# Recognition of a cupin surface by an antibody Fv

A surface that mixes charged and nonpolar groups poses a difficult problem: a binder must cover the hydrocarbon without stripping water from charges it cannot compensate. This site, on a cupin type-2 domain-containing protein from Desulfitibacter, is such a surface. Its strands and loops set lysines and glutamates among leucine, isoleucine, proline and glycine.

Target sequence: MVKTVDIKNVEWRPHPNPKCVKTYLKPLLTPADDPNLRTALMKIEPGGIIPAHTHETLEFFYFLEGEGIMTKGKVEEKAVPGQGVNVPLGITHGLKNETLYDLVFLSCFAPGNK

Starting Fv: VH: EVQLVESGGGLIQPGGSLRLSCAASGLDFNEYSMSWVRQAPGKGLEWVSVIGMDGKTVYADSVKGRFTISRDNSKNTLYLQMNSLRAEDTAVYYCARIFVLGHSWGQGTLVTVSS VL: DIQMTQSPSSLSASVGDRVTITCQASQDVRESVNWYQQKPGKAPKLLIYDTYDLETGVPSRFSGSGSGTDFTFTISSLQPEDIATYYCQQRFNNWSTFGQGTRLEIK

A model of the two together, with the target as the first chain:
Amino acid sequence: MVKTVDIKNVEWRPHPNPKCVKTYLKPLLTPADDPNLRTALMKIEPGGIIPAHTHETLEFFYFLEGEGIMTKGKVEEKAVPGQGVNVPLGITHGLKNETLYDLVFLSCFAPGNK
Amino acid sequence: EVQLVESGGGLIQPGGSLRLSCAASGLDFNEYSMSWVRQAPGKGLEWVSVIGMDGKTVYADSVKGRFTISRDNSKNTLYLQMNSLRAEDTAVYYCARIFVLGHSWGQGTLVTVSS
Amino acid sequence: DIQMTQSPSSLSASVGDRVTITCQASQDVRESVNWYQQKPGKAPKLLIYDTYDLETGVPSRFSGSGSGTDFTFTISSLQPEDIATYYCQQRFNNWSTFGQGTRLEIK
């Protein structure tokens, strides 16, 4: 079935992982919709962090607003609007907001039911 | 290894001005927020100001309008311009990376405001 | 804006004792509380971040717990080198605030 999600109608939820700091999400495509892909609009407020970690999923991030510092394995690189970043299975990654603005990005996970 | 080294402290009369510097090494300075934290003799830690990677700034109410935080990314240096100094500004001033996490602190530089 | 009230202000204990320090936030700060150790004449050192997580190289005798407004810092078995002043800090908003500090001494 075709589904439309208007983010005006979705509330920011605190990230369920308590190790994430000042991080919120709006679910878009959920595992109930499709087991192959999960997506959410993400927000990291000033000084917030998604700690460095690894996953059993392929991940893709597309940055919309603000700036962040992304951990990519052993290096850190700036993330800016218009960039897309793929994260292969098993690669350590994390994200932090060293600015005084919100960092907003689209997150995608495949498969979505993990 | 990250190192932060403050300088510019000293004795100044009330109403005077000082500029503190913090030299940073061992990090990609332009990718980090930087903060000043102070500690009056025998007292606790008081956050003073932060400057983000984006150059935006926030100040504690006690120093707004009198202190200015700035950075020179080409020199890996953080600054605190302190104007209209008062006796209650007497403290050790630390340069620190505390906005995201509190991993790195300098040794501090003493500012004494006294007649 | 957010105040952090730390208790006790000072504390004496013996080597091997369990030591507990508390911190209360004036509003809900979720799990955004750090704990620092400061030895005389030295800069503060981060021990615990985000309420529960030990900084790299910090001994496992240090721990933290809490959520919302009430937070606890614990040393499970006090060692002589733990003489210091301990501070909590909230990171919920842009202007971090610290507790008043707890001076810990060994009997």

All structures and changes in binding described here were computed, and none was measured. Binder residues carry H: for the heavy chain or L: for the light, target residues have no prefix, and numbering is sequential along each chain. Each design was made from, and compared with, the best so far, called the reference.

In the starting model, the heavy chain gathered around target Glu98, Thr99 and Leu100, while the light chain reached Lys19 and Lys22.

## H:serine 33 to alanine

In the H:Ala33 variant, the predicted interaction with the target was strengthened. This CDR-H1 position lost its side-chain hydrogen bond to Glu98 but kept the one from its backbone. Elsewhere, H:Phe99 gained contact with Glu98, H:Val100 met Ile49, and L:Arg30 hydrogen-bonded to Tyr24. Removing the hydroxyl may have let the loops settle more favorably. This design became the reference.

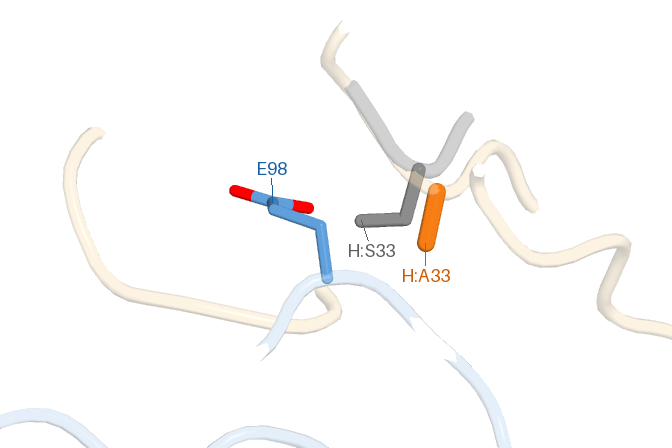
H:serine 33 to alanine beside Glu98, with the old side chain gray, the new one orange and the target blue. These views use one predicted model apiece and draw its polar contacts as dashes; only those that persist from model to model count as bonds in the text.

## H:tyrosine 32 to lysine and H:phenylalanine 99 to serine

The H:Lys32/H:Ser99 variant was predicted to bind far worse. In the reference, H:Phe99 of CDR-H3 lay against Pro46, Gly47, Glu98 and Leu100, while H:Tyr32 grazed Lys96 and Glu98. The variant could not be placed reliably, and the loss of either ring could have been responsible.

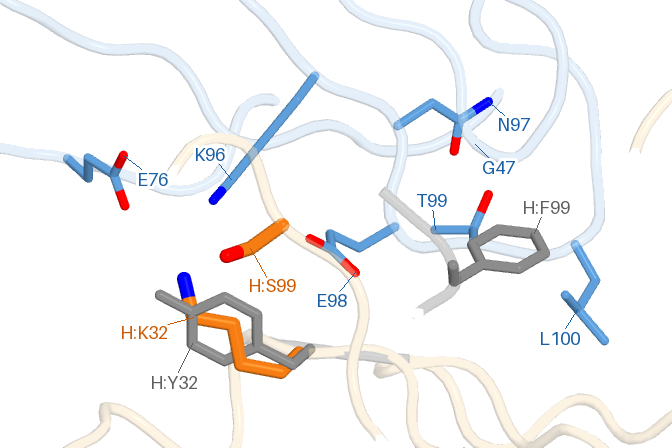
H:tyrosine 32 to lysine and H:phenylalanine 99 to serine, overlaid on the reference pose near Lys96, Glu98 and Leu100.

## H:aspartate 54 to leucine and H:valine 100 to glutamate

In the model, this double mutant looked like a large step backward, with no dependable binding geometry. Leucine could not reproduce the hydrogen bond from H:Asp54, in CDR-H2, to the Leu100 backbone. Glutamate brought a charge where H:Val100 had touched Gly47, Ile49, Lys96 and the acidic Glu98. Either edit might have been costly.

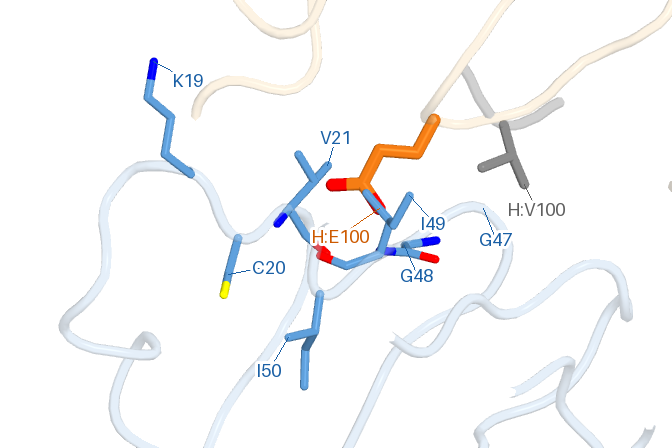
H:valine 100 to glutamate, overlaid on the reference pose near Val21, Gly47 and Ile49.

## H:methionine 53 to histidine

In the H:His53 variant, predicted recognition was far poorer than in the reference, and no clear pose emerged. The CDR-H2 methionine had fitted among Glu67, Ile69, Lys78, Glu98 and Thr99, its backbone hydrogen-bonded to that of Glu98. A rigid, polar ring probably could not follow the same contour as the flexible thioether chain.

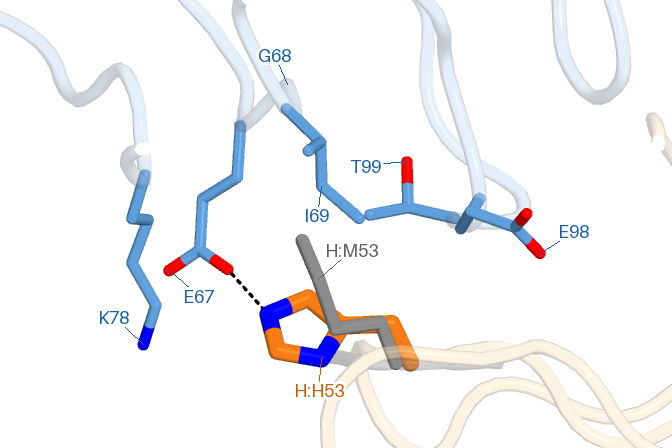
H:methionine 53 to histidine among Glu67, Ile69, Lys78 and Glu98.

## L:aspartate 50 to serine and L:arginine 91 to serine

With these two serines, the computed interaction was weakened. L:Asp50 in CDR-L2 had rested on Val21, which serine hardly reached. In CDR-L3, L:Ser91 kept the backbone hydrogen bond to Lys22 but lost arginine's bond to the Gly47 backbone. Shorter reach at either position plausibly explained the decline.

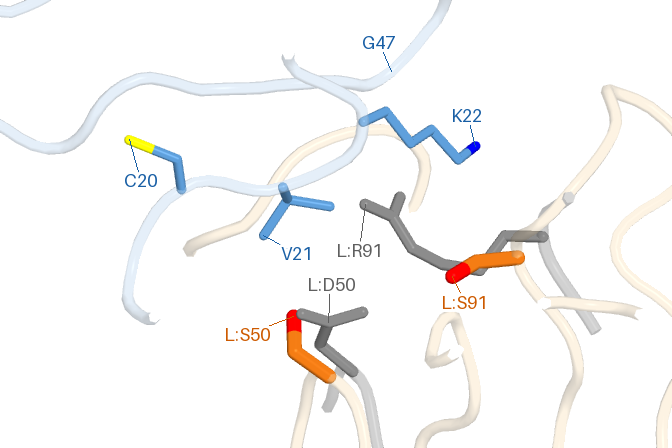
L:aspartate 50 to serine and L:arginine 91 to serine near Val21, Lys22 and Gly47.

## H:tyrosine 32 to glutamate and L:asparagine 94 to serine

The H:Glu32/L:Ser94 variant was expected to bind far worse, and its placement was uncertain. H:Tyr32 had only brushed Lys96 and Glu98, as L:Asn94 in CDR-L3 had brushed Pro46 and Leu100. Such light contacts did not explain so large a loss.

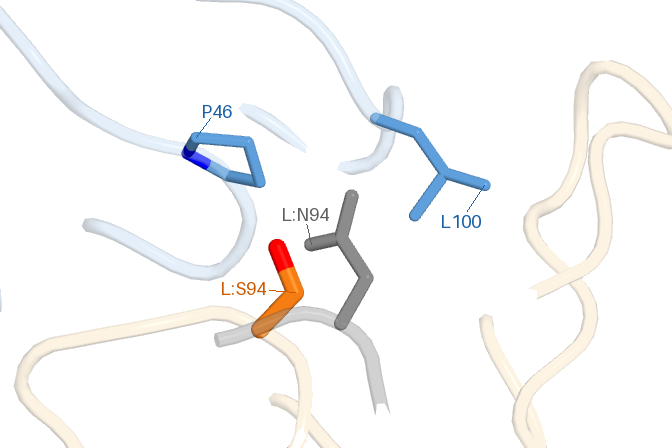
L:asparagine 94 to serine beside Pro46 and Leu100.

## H:methionine 53 to tyrosine and L:arginine 91 to leucine

As modelled, the H:Tyr53/L:Leu91 mutant looked like a severe setback, without a trustworthy pose. Tyrosine may have crowded the space that methionine occupied between Ile69 and Thr99, and leucine had no side-chain donor for the Gly47 backbone. The two effects were not separated.

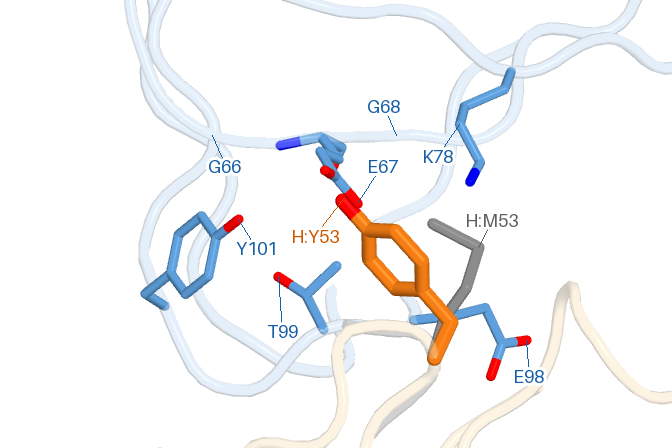
H:methionine 53 to tyrosine, overlaid on the reference pose near Glu67, Lys78 and Thr99.

## L:arginine 30 to asparagine and L:asparagine 94 to glutamine

In the L:Asn30/L:Gln94 variant, computed recognition was poorer than in the reference. L:Arg30 in CDR-L1 had formed a salt bridge with Glu45 and had both leaned on and hydrogen-bonded to Tyr24; asparagine held no steady contact. The longer L:Gln94 reached Leu100, apparently too little to compensate.

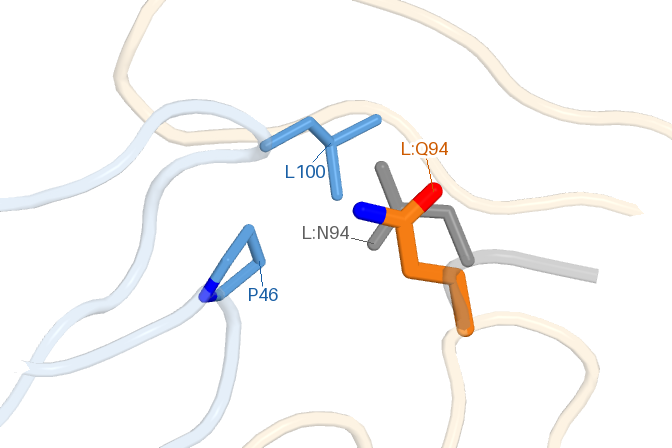
L:asparagine 94 to glutamine beside Pro46 and Leu100.

## H:phenylalanine 99 to serine and L:aspartate 50 to isoleucine

In the H:Ser99/L:Ile50 variant, the predicted interaction was greatly weakened, and the complex was poorly defined. The ring covering Pro46, Gly47 and Leu100 was again missing, which cast suspicion on that edit, although the branched isoleucine near Val21 could also have contributed.

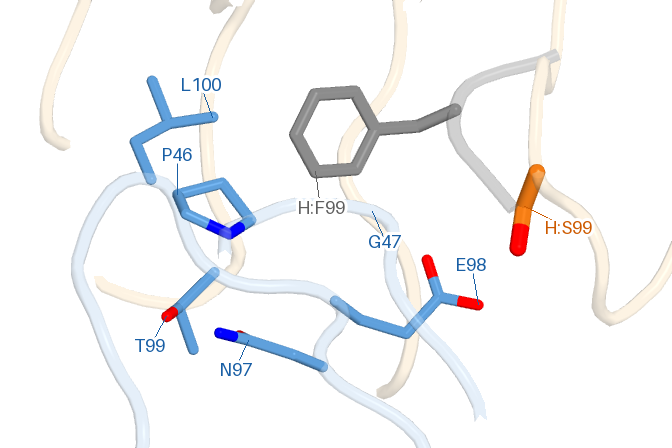
H:phenylalanine 99 to serine, overlaid on the reference pose near Pro46, Gly47 and Leu100.

## H:aspartate 54 to serine

The H:Ser54 variant was predicted to bind far worse and found no reliable orientation. Aspartate had touched Thr99 and hydrogen-bonded to the Leu100 backbone. A carboxylate is a strong acceptor for a backbone amide, and the shorter, neutral serine was probably an inadequate substitute, as leucine may have been earlier.

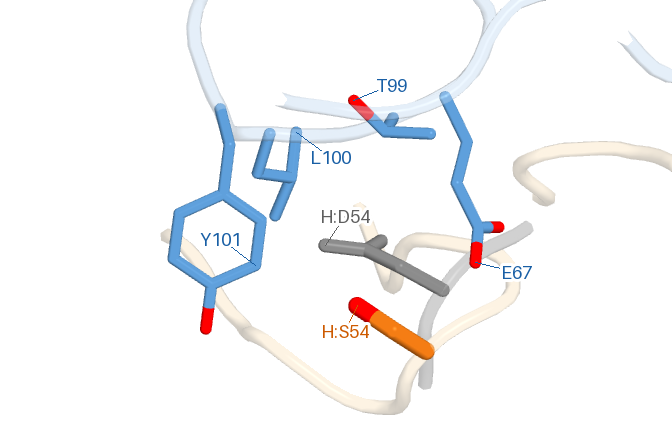
H:aspartate 54 to serine near Thr99, Leu100 and Tyr101.

## H:valine 100 to threonine and L:serine 32 to glutamate

By prediction, the H:Thr100/L:Glu32 mutant looked like an improvement. Threonine, close to valine in shape, stayed against Gly47, Ile49 and Glu98, gave up Lys96, and added a hydrogen bond to Glu98. In CDR-L1, where serine had scarcely reached Lys22, L:Glu32 formed a salt bridge with it and hydrogen-bonded to Tyr24. H:Tyr32 also bonded to Lys96, and H:Leu101 met Ile49.

These gains apparently outweighed the like charges brought together, L:Glu32 near Glu45 and L:Arg30 near Lys22. Neither edit could be credited alone, and both passed into the new reference.

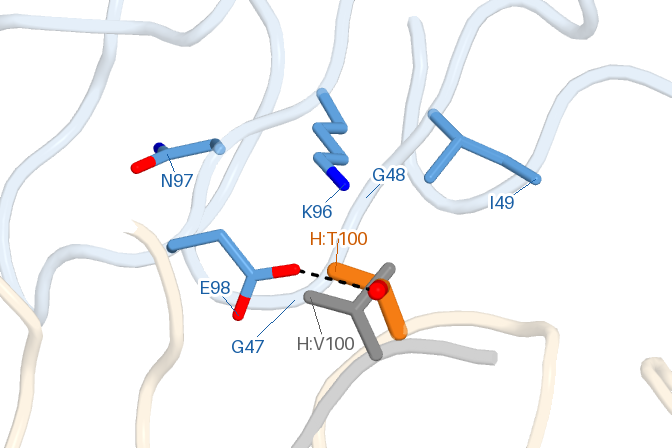
H:valine 100 to threonine among Gly47, Ile49, Lys96 and Glu98.

## H:tyrosine 32 to lysine

In the H:Lys32 variant, modelled recognition was far poorer than in the reference. Tyrosine had lain against Glu98 and hydrogen-bonded to Lys96, whereas lysine only skimmed Glu76 and Glu98. H:Arg97 gained a salt bridge with Glu98 but also approached the like-charged Lys96. Even with acids nearby, a positive charge seemed no replacement for the phenol ring.

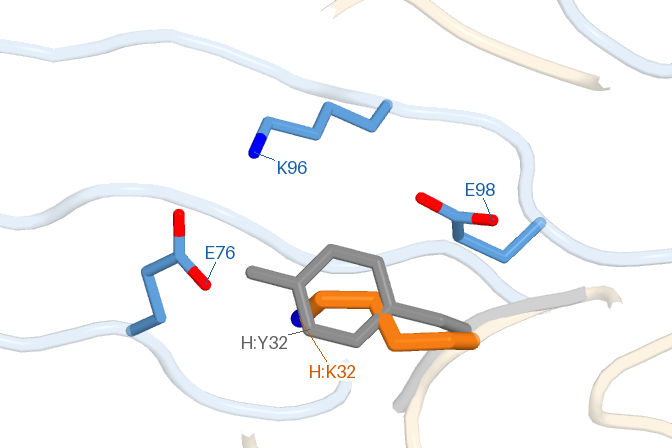
H:tyrosine 32 to lysine near Glu76, Lys96 and Glu98.

## H:lysine 56 to arginine and H:valine 58 to glutamine

With these CDR-H2 edits, the predicted interaction was essentially preserved. Arginine lay on Leu100 and Tyr101 as lysine had, and glutamine made fuller contact with Leu100, while H:Tyr32 lost its bond to Lys96. The reference remained unchanged.

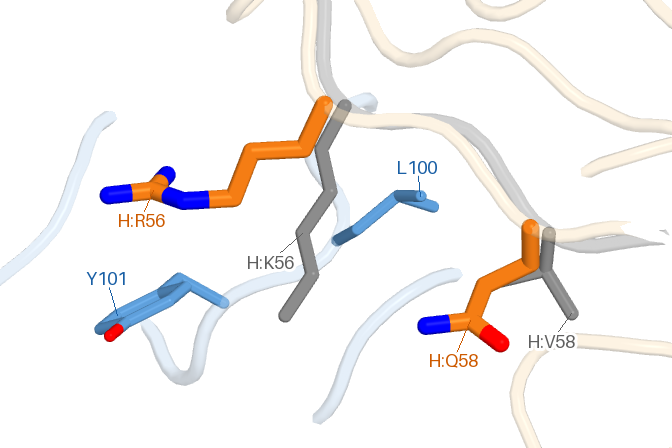
H:lysine 56 to arginine and H:valine 58 to glutamine beside Leu100 and Tyr101.

## L:phenylalanine 92 to leucine

The L:Leu92 variant was expected to bind about equally well. Both side chains at this CDR-L3 position made only glancing contact with Lys22, suggesting that the ring mattered little. A new hydrogen bond from L:Asn94 to the Leu100 backbone brought no evident advantage, and the edit was not kept.

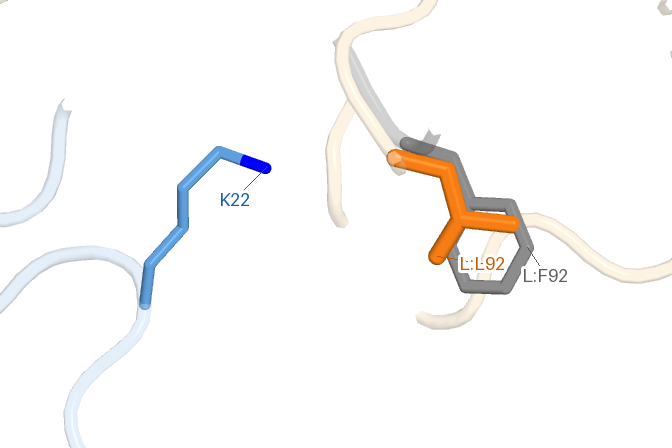
L:phenylalanine 92 to leucine beside Lys22.

## H:leucine 101 to glutamate and L:asparagine 94 to tyrosine

In the model, the H:Glu101/L:Tyr94 mutant looked like an even trade. The CDR-H3 glutamate retained leucine's contact with Ile49, and tyrosine covered Pro46 and Leu100 where asparagine had held no steady contact. However, L:Glu32 lost its bonds to Lys22 and Tyr24, along with its unfavorable proximity to Glu45. Gains and losses may have cancelled, and the reference stood.

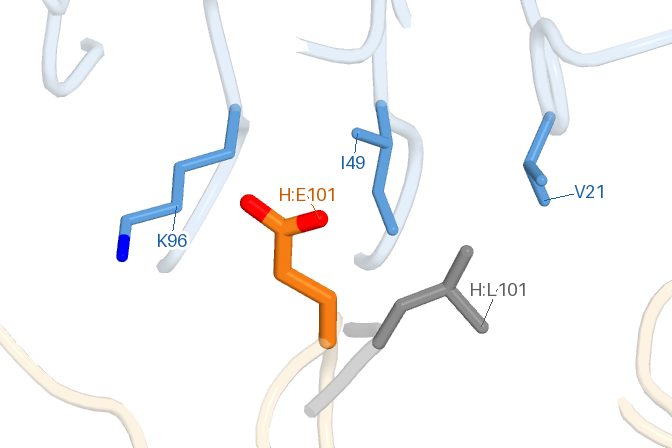
H:leucine 101 to glutamate near Val21, Ile49 and Lys96.

## H:methionine 53 to tyrosine and L:arginine 91 to leucine, on the later reference

In this second H:Tyr53/L:Leu91 variant, predicted recognition was far poorer than in the reference, again without a credible pose. Here L:Arg91 had bonded only through its backbone, to Lys22, which leucine could in principle also do. That pointed, without proof, to the loss of methionine's fit against Ile69, Lys78, Glu98 and Thr99.

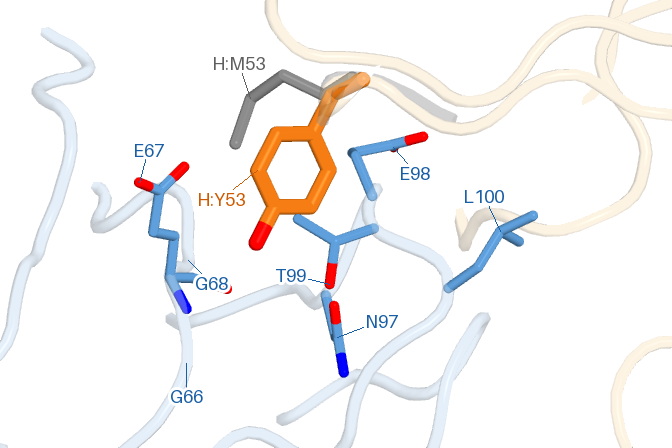
H:methionine 53 to tyrosine, overlaid on the reference pose near Glu67, Glu98 and Thr99.

## H:glutamate 31 to leucine and H:leucine 101 to glutamate

In the H:Leu31/H:Glu101 variant, the computed interaction was strengthened. In CDR-H1, leucine kept the contact with Ile69 while removing a negative charge near Glu76, and H:Glu101 stayed against Ile49. H:Tyr32 switched its hydrogen bond from Lys96 to Glu76, and H:Thr100 gained contact with Lys96. Against this, H:Arg97 approached the like-charged Lys96, and L:Glu32 lost its bond to Tyr24.

Relief of repulsion near Glu76 was a plausible cause, though neither edit was tested alone. Both were carried forward.

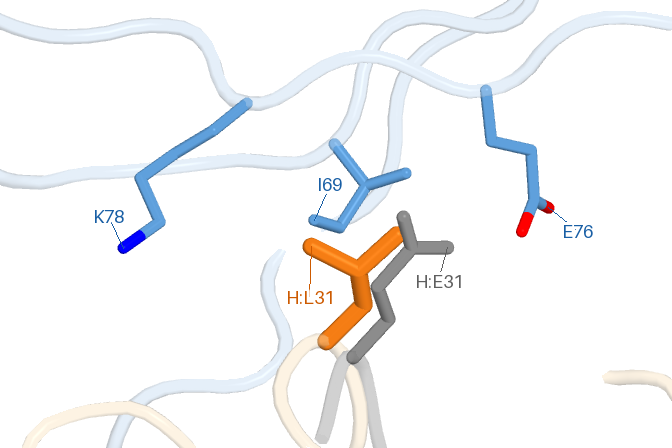
H:glutamate 31 to leucine near Ile69, Glu76 and Lys78.

## The resulting design

The design with H:Leu31, H:Ala33, H:Thr100, H:Glu101 and L:Glu32 was the best overall. It was predicted to bind far better than the starting Fv, and its interface was modelled with confidence.

Final Fv: VH: EVQLVESGGGLIQPGGSLRLSCAASGLDFNLYAMSWVRQAPGKGLEWVSVIGMDGKTVYADSVKGRFTISRDNSKNTLYLQMNSLRAEDTAVYYCARIFTEGHSWGQGTLVTVSS VL: DIQMTQSPSSLSASVGDRVTITCQASQDVREEVNWYQQKPGKAPKLLIYDTYDLETGVPSRFSGSGSGTDFTFTISSLQPEDIATYYCQQRFNNWSTFGQGTRLEIK

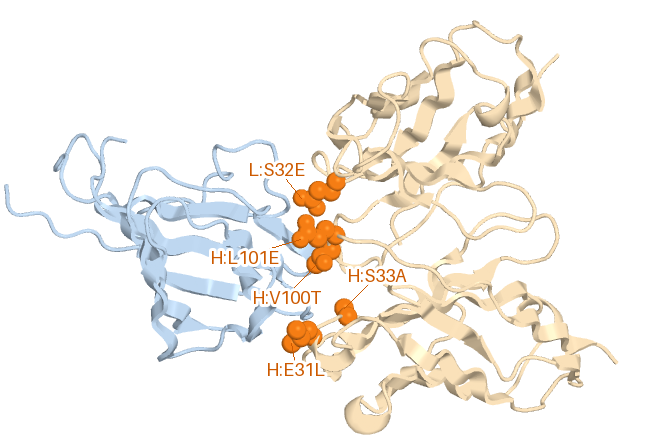
The whole final complex, with the target pale blue, the binder pale orange and the side chains that differ from the start as orange spheres.

## What the target asks of a binder

The predictions favored a heavy chain closely fitted to the target segment from Glu98 to Leu100. Single edits supported flexible, nonpolar H:Met53, the backbone-binding carboxylate of H:Asp54, aromatic H:Tyr32 and small H:Ala33. The ring of H:Phe99 also appeared important, although it was only ever removed alongside another edit.

Around this core, paired edits suggested matching each side chain to its immediate neighbors: uncharged H:Leu31 by Ile69 and Glu76, compact H:Thr100 offering a hydroxyl to Glu98, acidic L:Glu32 facing Lys22, and basic L:Arg30 reaching Glu45. Positions H:56, H:58, H:101 and L:92 tolerated the alternatives tried.

The predictions disfavored rings at H:53, charges at H:32, loss of the H:54 carboxylate, and designs that shortened the side chains reaching Gly47 or Glu45. They rewarded an added contact only when the established core stayed intact, and not always then.